Biochemist: The target is a TfoX N-terminal domain-containing protein: MAYDADFGEWVREHFQALGRLEIKRMFGGAGVYASGVIFALLDDGVVWLKGDEALGEAFEAAGSRPFTFPTKDGRTMSMSYWTLPETALDDPDEAVDWARRSLAVAVRKASGKTPKSATSSARRSERRA

The starting minibinder is: SLPEIRLLRMIVTDQYKSSKNPSPRATRLYRRFIRRQAAEEGGEIDIDDFLDDANEVEEALSE

The predicted pose of the binder on its target:
Amino acid sequence: MAYDADFGEWVREHFQALGRLEIKRMFGGAGVYASGVIFALLDDGVVWLKGDEALGEAFEAAGSRPFTFPTKDGRTMSMSYWTLPETALDDPDEAVDWARRSLAVAVRKASGKTPKSATSSARRSERRA
Amino acid sequence: SLPEIRLLRMIVTDQYKSSKNPSPRATRLYRRFIRRQAAEEGGEIDIDDFLDDANEVEEALSE
């Protein structure tokens, strides 16, 4: 079994400054939720954090690995998850900072668009594509 | 199989369940993805077909 309850308890403690977290089992790993929004996955003792292009660059600058896999066409597909930086494993304040940023991304993705008020845009959302 | 397969299954499930109003196409592709995994228990999975299925779900959720 890939999910380890002791690892889940470590995650709760390590990220406790985020507030109450829910950890739900899936496919032998687990999803981590804050206020009903999933922002992280636990698999094989590794914390994977959800991100976007900008946050992913910050993750990689900190040494995180992106989740990628090859397609049949020989391309590499990225799924917008990165490992928690190793320095954060020993620094809960750093870990919480990363997780808070991931949660913000997750909230935006769950809403389906940028948080800008598009309907109030008098600038005519551009006649272009 | 590979640890990446387990993680990819979790990611696809998260993307689908986190989608607010998945299209009928995205839903059909997701259910096929899940059904094929269940049918492959005890048999070898074709990795290329698995990756194609995962990619199709991700693309459908992006539109």
């Amino acid at each position: 079994m890939a999910y380890d309850a002791d690892f889940g308890e470590w995650v709760r403690e390590h990220f406790q400054a985020l507030g109450r977290l829910e950890i739900k089992r899936m496919f032998g790993g687990a999803g981590v939720y804050a206020s009903g929004v999933i922002f992280a996955l636990l698999d094989d003792g590794v914390v994977w954090l959800k991100g976007d292009e900008a946050l992913g660059e910050a993750f990689e600058a900190a040494g995180s690995r992106p989740f990628t896999f090859p397609t049949k066409d020989g391309r590499t597909m990225s799924m917008s998850y990165w490992t928690l930086p190793e320095t954060a494993l020993d620094d809960p304040d750093e870990a919480v900072d990363w997780a808070r940023r991931s949660l913000a991304v997750a909230v935006r993705k769950a809403s389906g668009k940028t948080p800008k008020s598009a309907t109030s845009s008098a600038r005519r959302s551009e006649r272009r594509a | 199989s590979l640890p990446e397969i387990r993680l990819l299954r979790m990611i696809v499930t998260d993307q689908y369940k986190s989608s607010k109003n998945p299209s009928p196409r995205a839903t059909r592709l997701y259910r096929r993805f899940i059904r094929r995994q269940a049918a492959e228990e005890g048999g070898e999975i074709d990795i290329d077909d698995f990756l194609d299925d995962a990619n199709e779900v991700e693309e459908a959720l992006s539109e």

Structural biologist: Every structure and binding outcome here comes from computation, not experiment.

Biochemist: Binder N55, in helix 3, rests against target M77. I claim N55E makes a better binder. Agree or disagree?

Structural biologist: Disagree; predicted binding is about equal, so the starting design remains the baseline. E55 keeps target M77 and reaches T71, apparently to little benefit.

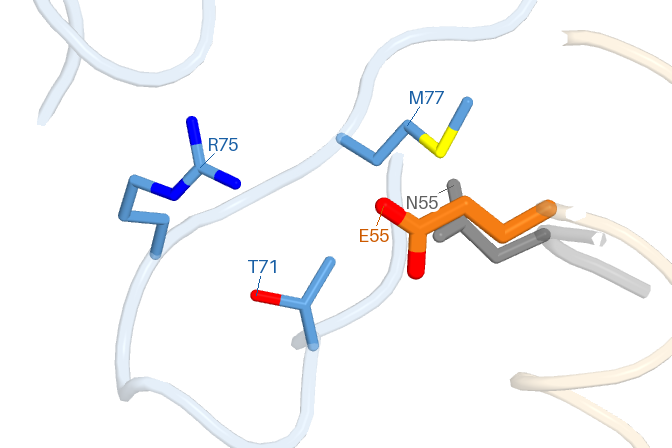
N55E, with the old side chain gray, the new one orange, and target T71, R75 and M77 blue. Each close-up shows one of several predicted models, with close polar atoms joined by dashes; some don't hold up in repeat predictions, and the text doesn't count them.

Biochemist: In helix 1, binder E4 touches target F67, while M10 nestles among target M26, F27, G29, L41 and D43. How does E4M+M10I change affinity?

Structural biologist: Predicted affinity falls, and no reliable bound arrangement emerges. Branched isoleucine may fit poorly where flexible methionine sits, but either mutation could be responsible.

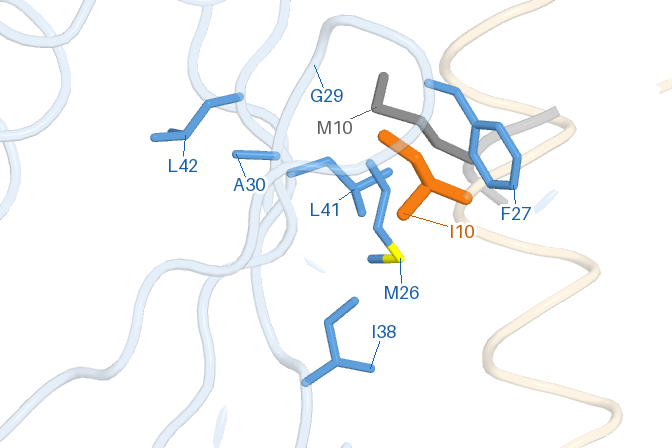
M10I among target M26, F27, G29 and L41.

Biochemist: Binder S18, in helix 1, grazes target I38, K50 and A110, and N55 meets target M77. Should I expect S18T+N55E to boost binding?

Structural biologist: Yes, a boost is predicted, and this becomes the baseline. T18 settles against target A110, E55 against target T71 and M77, and binder L51 gains target P70. Since N55E alone is neutral, threonine's extra methyl probably helps, alone or together with E55.

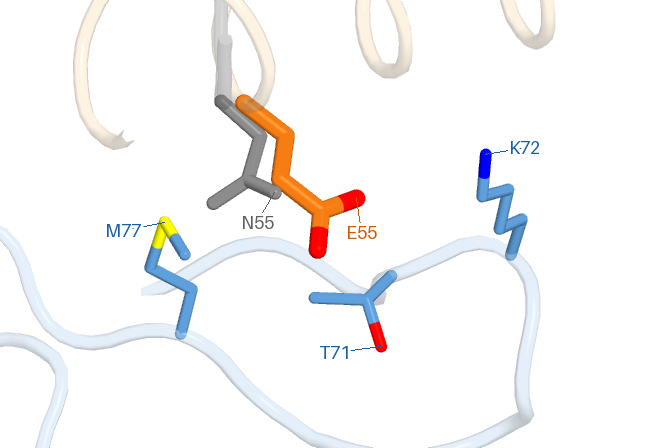
N55E beside target T71, K72 and M77.

Biochemist: Binder L7, in helix 1, lies against target L41, D43, W48 and F67. I wonder whether L7I makes a weaker binder.

Structural biologist: Yes, a weaker one is predicted, with its placement uncertain. Moving the branch closer to the backbone may spoil the fit to this largely hydrophobic patch, at least in this baseline.

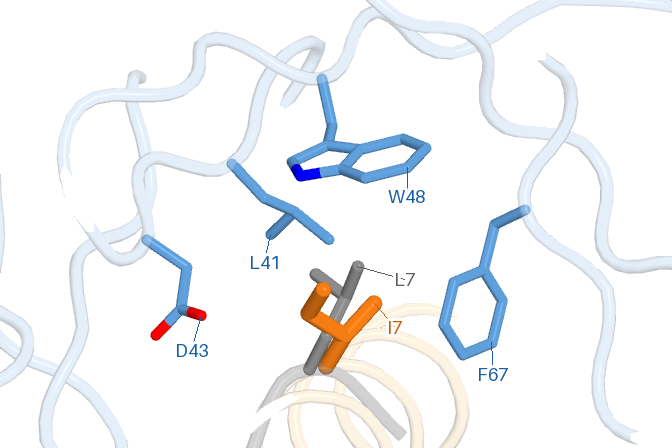
L7I with target L41, D43, W48 and F67.

Biochemist: Binder P3, early in helix 1, only brushes target D43. Does P3H weaken binding?

Structural biologist: Yes, predicted binding drops sharply, leaving no dependable complex. So faint a contact doesn't explain that; perhaps proline helps define the start of the helix.

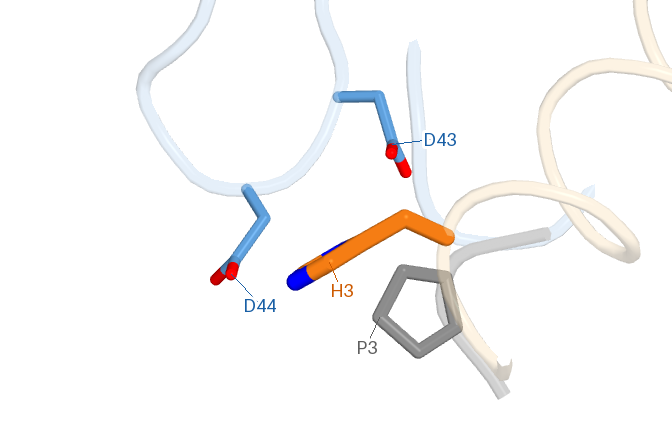
P3H near target D43 and D44.

Biochemist: In helix 1, binder I5 has no lasting target contact, and Q15 skims target M79. I claim I5E+Q15E beats the baseline. Agree?

Structural biologist: Disagree; it is predicted to bind worse and cannot be placed reliably. The added negative charge may be unfavorable, though this mutant can't separate the two mutations.

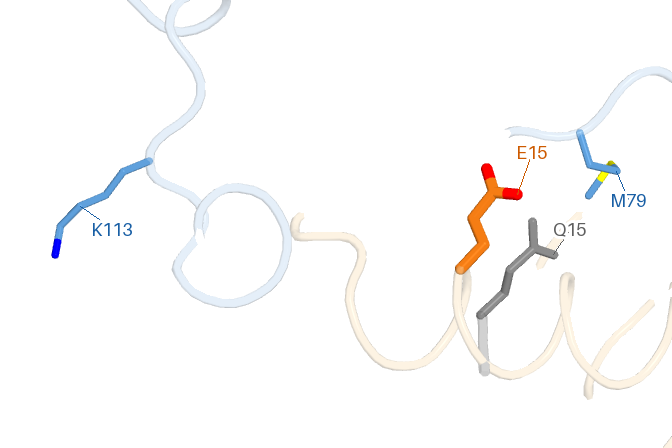
Q15E near target M79 and K113.

Biochemist: Binder L51, in helix 3, leans on target F69 and P70, while Q15 grazes target M79. Describe what Q15E+L51Y does to affinity.

Structural biologist: Predicted affinity falls steeply. With no trustworthy bound structure, I can't tell whether the new charge, the larger ring or both are responsible.

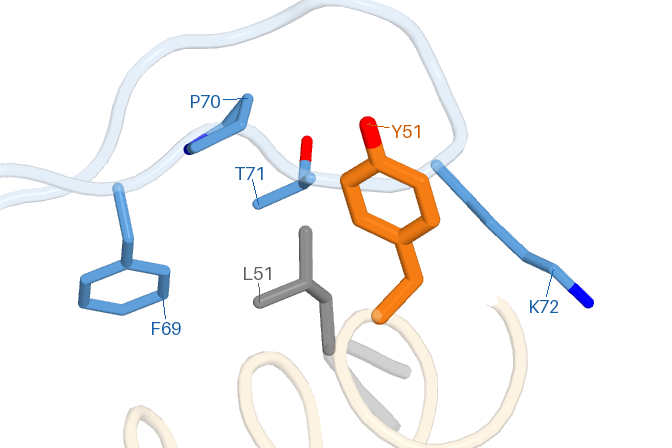
L51Y beside target F69, P70, T71 and K72.

Biochemist: Should I expect a boost from Q15E alone, at that glancing contact with target M79?

Structural biologist: No, expect a large decline, with no clear binding position. Glutamate is about glutamine's size, so this baseline probably tolerates the charge poorly. The contacts don't show why.

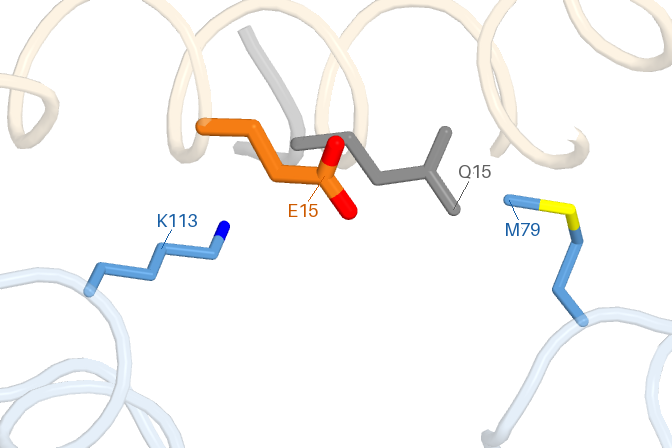
Q15E with target M79 and K113.

Biochemist: L7I+Q15E+L51Y changes the leucines by target W48 and F69, plus the glutamine near target M79. Might you tell me whether it is a weaker binder?

Structural biologist: Yes, far weaker in the prediction, and its contacts are unresolved. L7I and Q15E each hurt this baseline separately, and combining them with L51Y brings no rescue.

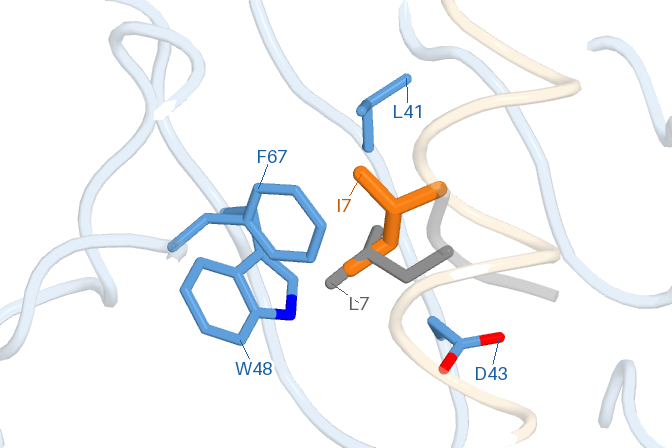
L7I among target L41, D43, W48 and F67.

Biochemist: Binder L8, in helix 1, contacts target F67, F69 and M79; binder K20, in a loop, brushes target A110. Does L8K+K20E weaken binding?

Structural biologist: Yes, severely, according to the prediction, which finds no convincing complex. Burying lysine's charge among hydrophobic side chains is a plausible cause, although the charge reversal at binder position 20 may contribute.

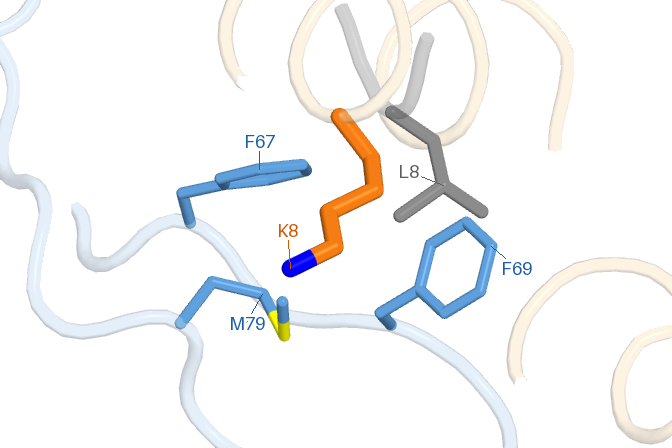
L8K facing target F67, F69 and M79.

Biochemist: My claim is that L51Y alone, changing the contact with target F69 and P70, improves on the baseline. Agree or disagree?

Structural biologist: Disagree; modelled binding is far worse, and the binder's position is doubtful. The interface as it stands may struggle to accommodate the bulkier tyrosine.

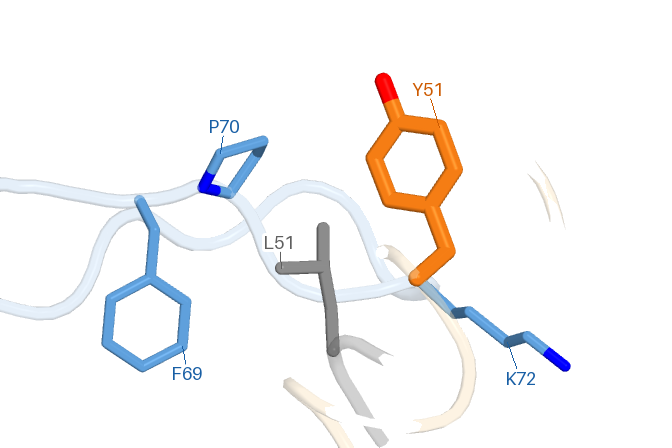
L51Y near target F69, P70 and K72.

Biochemist: In helix 1, binder R9 lies on target F27, while D14 forms a salt bridge with target K50 and a hydrogen bond to target Y81. Describe the effect of R9K+D14P.

Structural biologist: Predicted affinity plunges, with no credible placement. Proline can make neither of aspartate's polar interactions and tends to break helices, so I suspect it more than the conservative R9K, though neither is isolated.

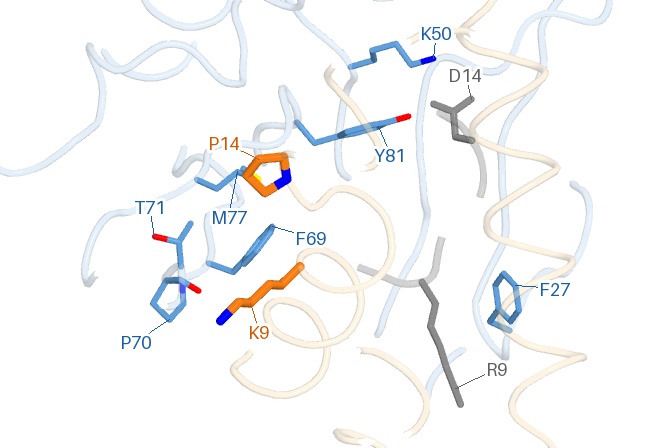
R9K+D14P laid onto the earlier design's pose, with target F27, K50 and Y81.

Biochemist: Binder T13, in helix 1, touches target M26 and F27, and Q15 still skims target M79. Should I expect T13R+Q15E to boost binding?

Structural biologist: Yes, a boost is expected, and both mutations join the baseline. R13 lies against target M26 and F27, while E15 grazes target M79 and S80. Because Q15E alone is harmful, arginine appears to make the difference. Its long side chain may cover that patch better, and its charge may offset the glutamate's.

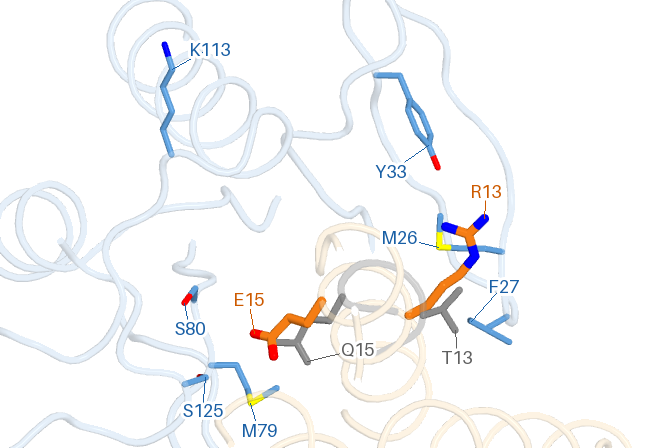
T13R+Q15E with target M26, F27, M79 and S80.

Biochemist: Binder E58, in helix 3, sits against target M77 and M79. I wonder whether E58L makes a weaker binder.

Structural biologist: Not weaker; it is predicted to be stronger, and becomes the baseline. L58 keeps both methionines and adds target F69, so leucine probably suits this greasy surface better than a carboxylate does. Binder E15 now rests on target M79 and hydrogen-bonds to target Y81, and binder D14 fits closer to target K50, although binder A54 loses target F69.

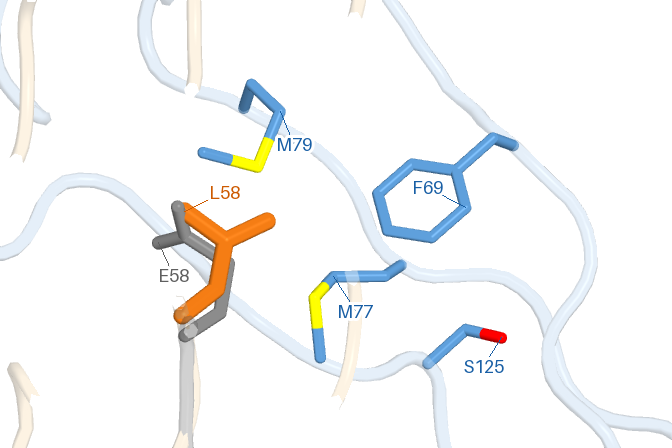
E58L beside target F69, M77 and M79.

Biochemist: Binder I5 still lacks a consistent partner, and L51 meets target F69 and P70. Does I5E+L51Y weaken binding?

Structural biologist: No, predicted binding looks unaffected, and the baseline stays. E5 finds no regular contact, and Y51 keeps target F69 and P70. Small contacts shift elsewhere: binder P3 gains target D44, while binder L7 loses target D43. Tyrosine's earlier penalty is absent, perhaps because the improved interface accommodates it, or because E5 compensates.

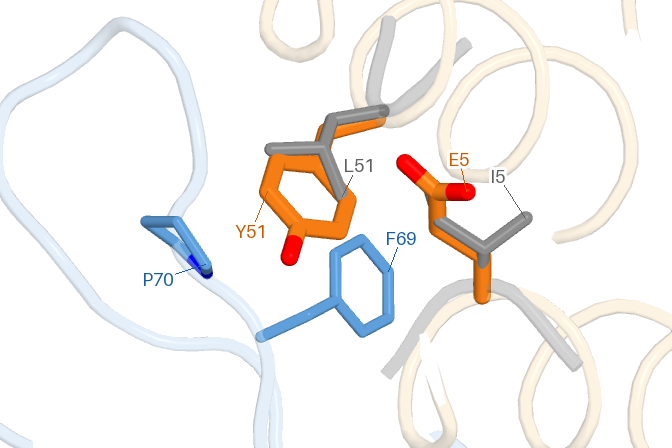
I5E+L51Y, with target F69 and P70.

Biochemist: Binder R6, in helix 1, touches target G28, pairs with D43's charge and hydrogen-bonds to M1's backbone. Binder D14 holds target K50 and Y81, and the terminal E63 brushes target K116. I claim R6Y+D14M+E63D binds better. Agree?

Structural biologist: Disagree; computed binding is far worse. Y6 touches only target M1, M14 meets target I38 and L41, and D63 has no stable partner. Losing both salt bridges and both hydrogen bonds probably outweighs the new packing, even though binder E15 takes over the pairing with target K50. No single mutation can be blamed.

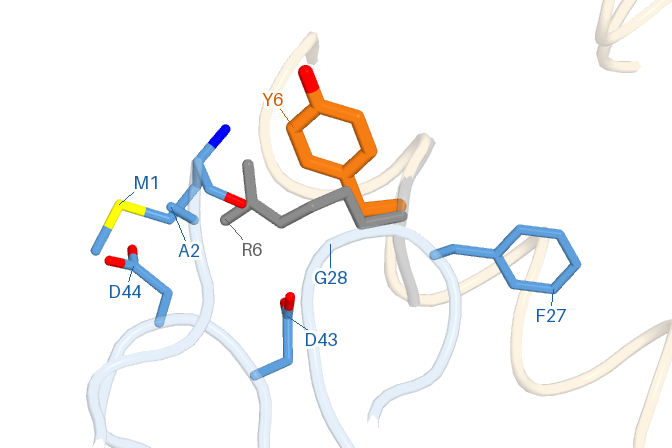
R6Y near target M1, A2, G28 and D43.

Biochemist: In helix 1, binder V12 makes no persistent contact, while R13 covers target M26 and F27. How does affinity change with V12I+R13T?

Structural biologist: Predicted affinity falls a long way. I12 remains unengaged, T13 scarcely reaches those two residues, and binder E15 loses its hold on target M79 and Y81. That supports the idea that E15 depends on R13, although V12I could play a part.

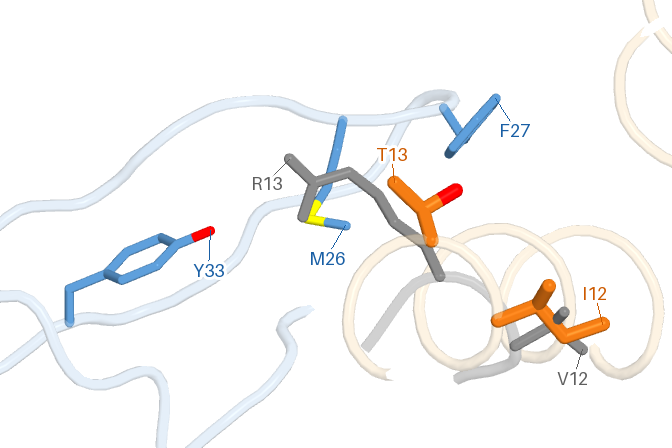
V12I+R13T with target M26, F27 and Y33.

Biochemist: Binder L7 contacts target L41, D43, W48 and F67, L51 contacts target F69 and P70, and I5 has no regular partner. Should I expect I5E+L7I+L51Y to boost binding?

Structural biologist: Yes, a boost is predicted, and all three are carried forward. I7 keeps target D43, W48 and F67 but gives up L41, Y51 retains leucine's partners, and E5 stays free. Binder R6 trades its hydrogen bond to target M1 for contact with A2. Since I5E+L51Y is neutral, L7I appears to tip the balance, despite hurting an earlier baseline. The contacts don't explain the reversal.

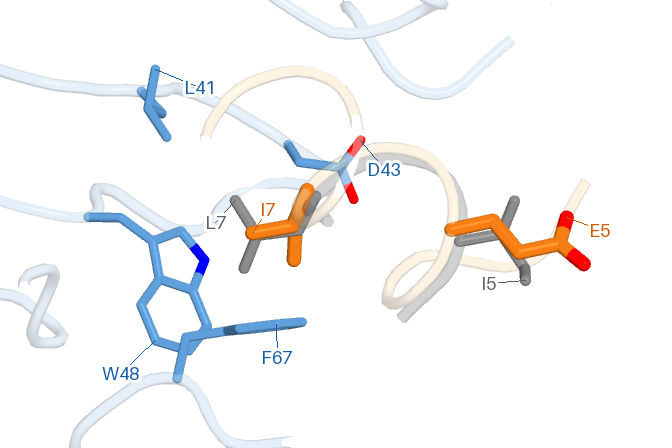
L7I and I5E, with target L41, D43, W48 and F67.

Biochemist: Which design is best overall?

Structural biologist: The one carrying I5E+L7I+T13R+Q15E+S18T+L51Y+N55E+E58L. It is predicted to bind far better than the start, with a confidently modelled interface. Its sequence is: SLPEERILRMIVRDEYKTSKNPSPRATRLYRRFIRRQAAEEGGEIDIDDFYDDAEEVLEALSE

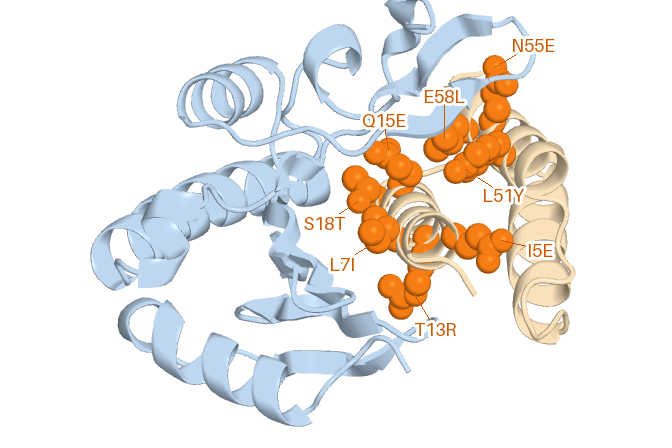
The final complex, with the target pale blue, the binder pale orange and side chains that differ from the start as orange spheres.

Biochemist: So what does this target want from a binder?

Structural biologist: The predictions favor a hydrophobic face on helix 1, with binder I7, L8, M10 and I11 covering target F27, L41, W48, F67, F69 and M79. Charged residues flank it: binder R6 pairs with target D43, D14 engages target K50 and Y81, and R13 lies over target M26 and F27. Threonine is favored at binder position 18, ending up against target K109. On helix 3, they favor hydrophobic L58 against target F69 and M79, alongside Y51 on target F69 and P70.

They argue against replacing binder P3 with histidine and, less certainly because the mutations come in groups, against a charge at position 8, proline at 14, or removing the salt bridges at 6 and 14. L7I, Q15E and L51Y depend on context: each lowers predicted binding alone on an earlier baseline, yet all belong to the best design. In particular, glutamate at binder position 15 is favored only alongside arginine at 13.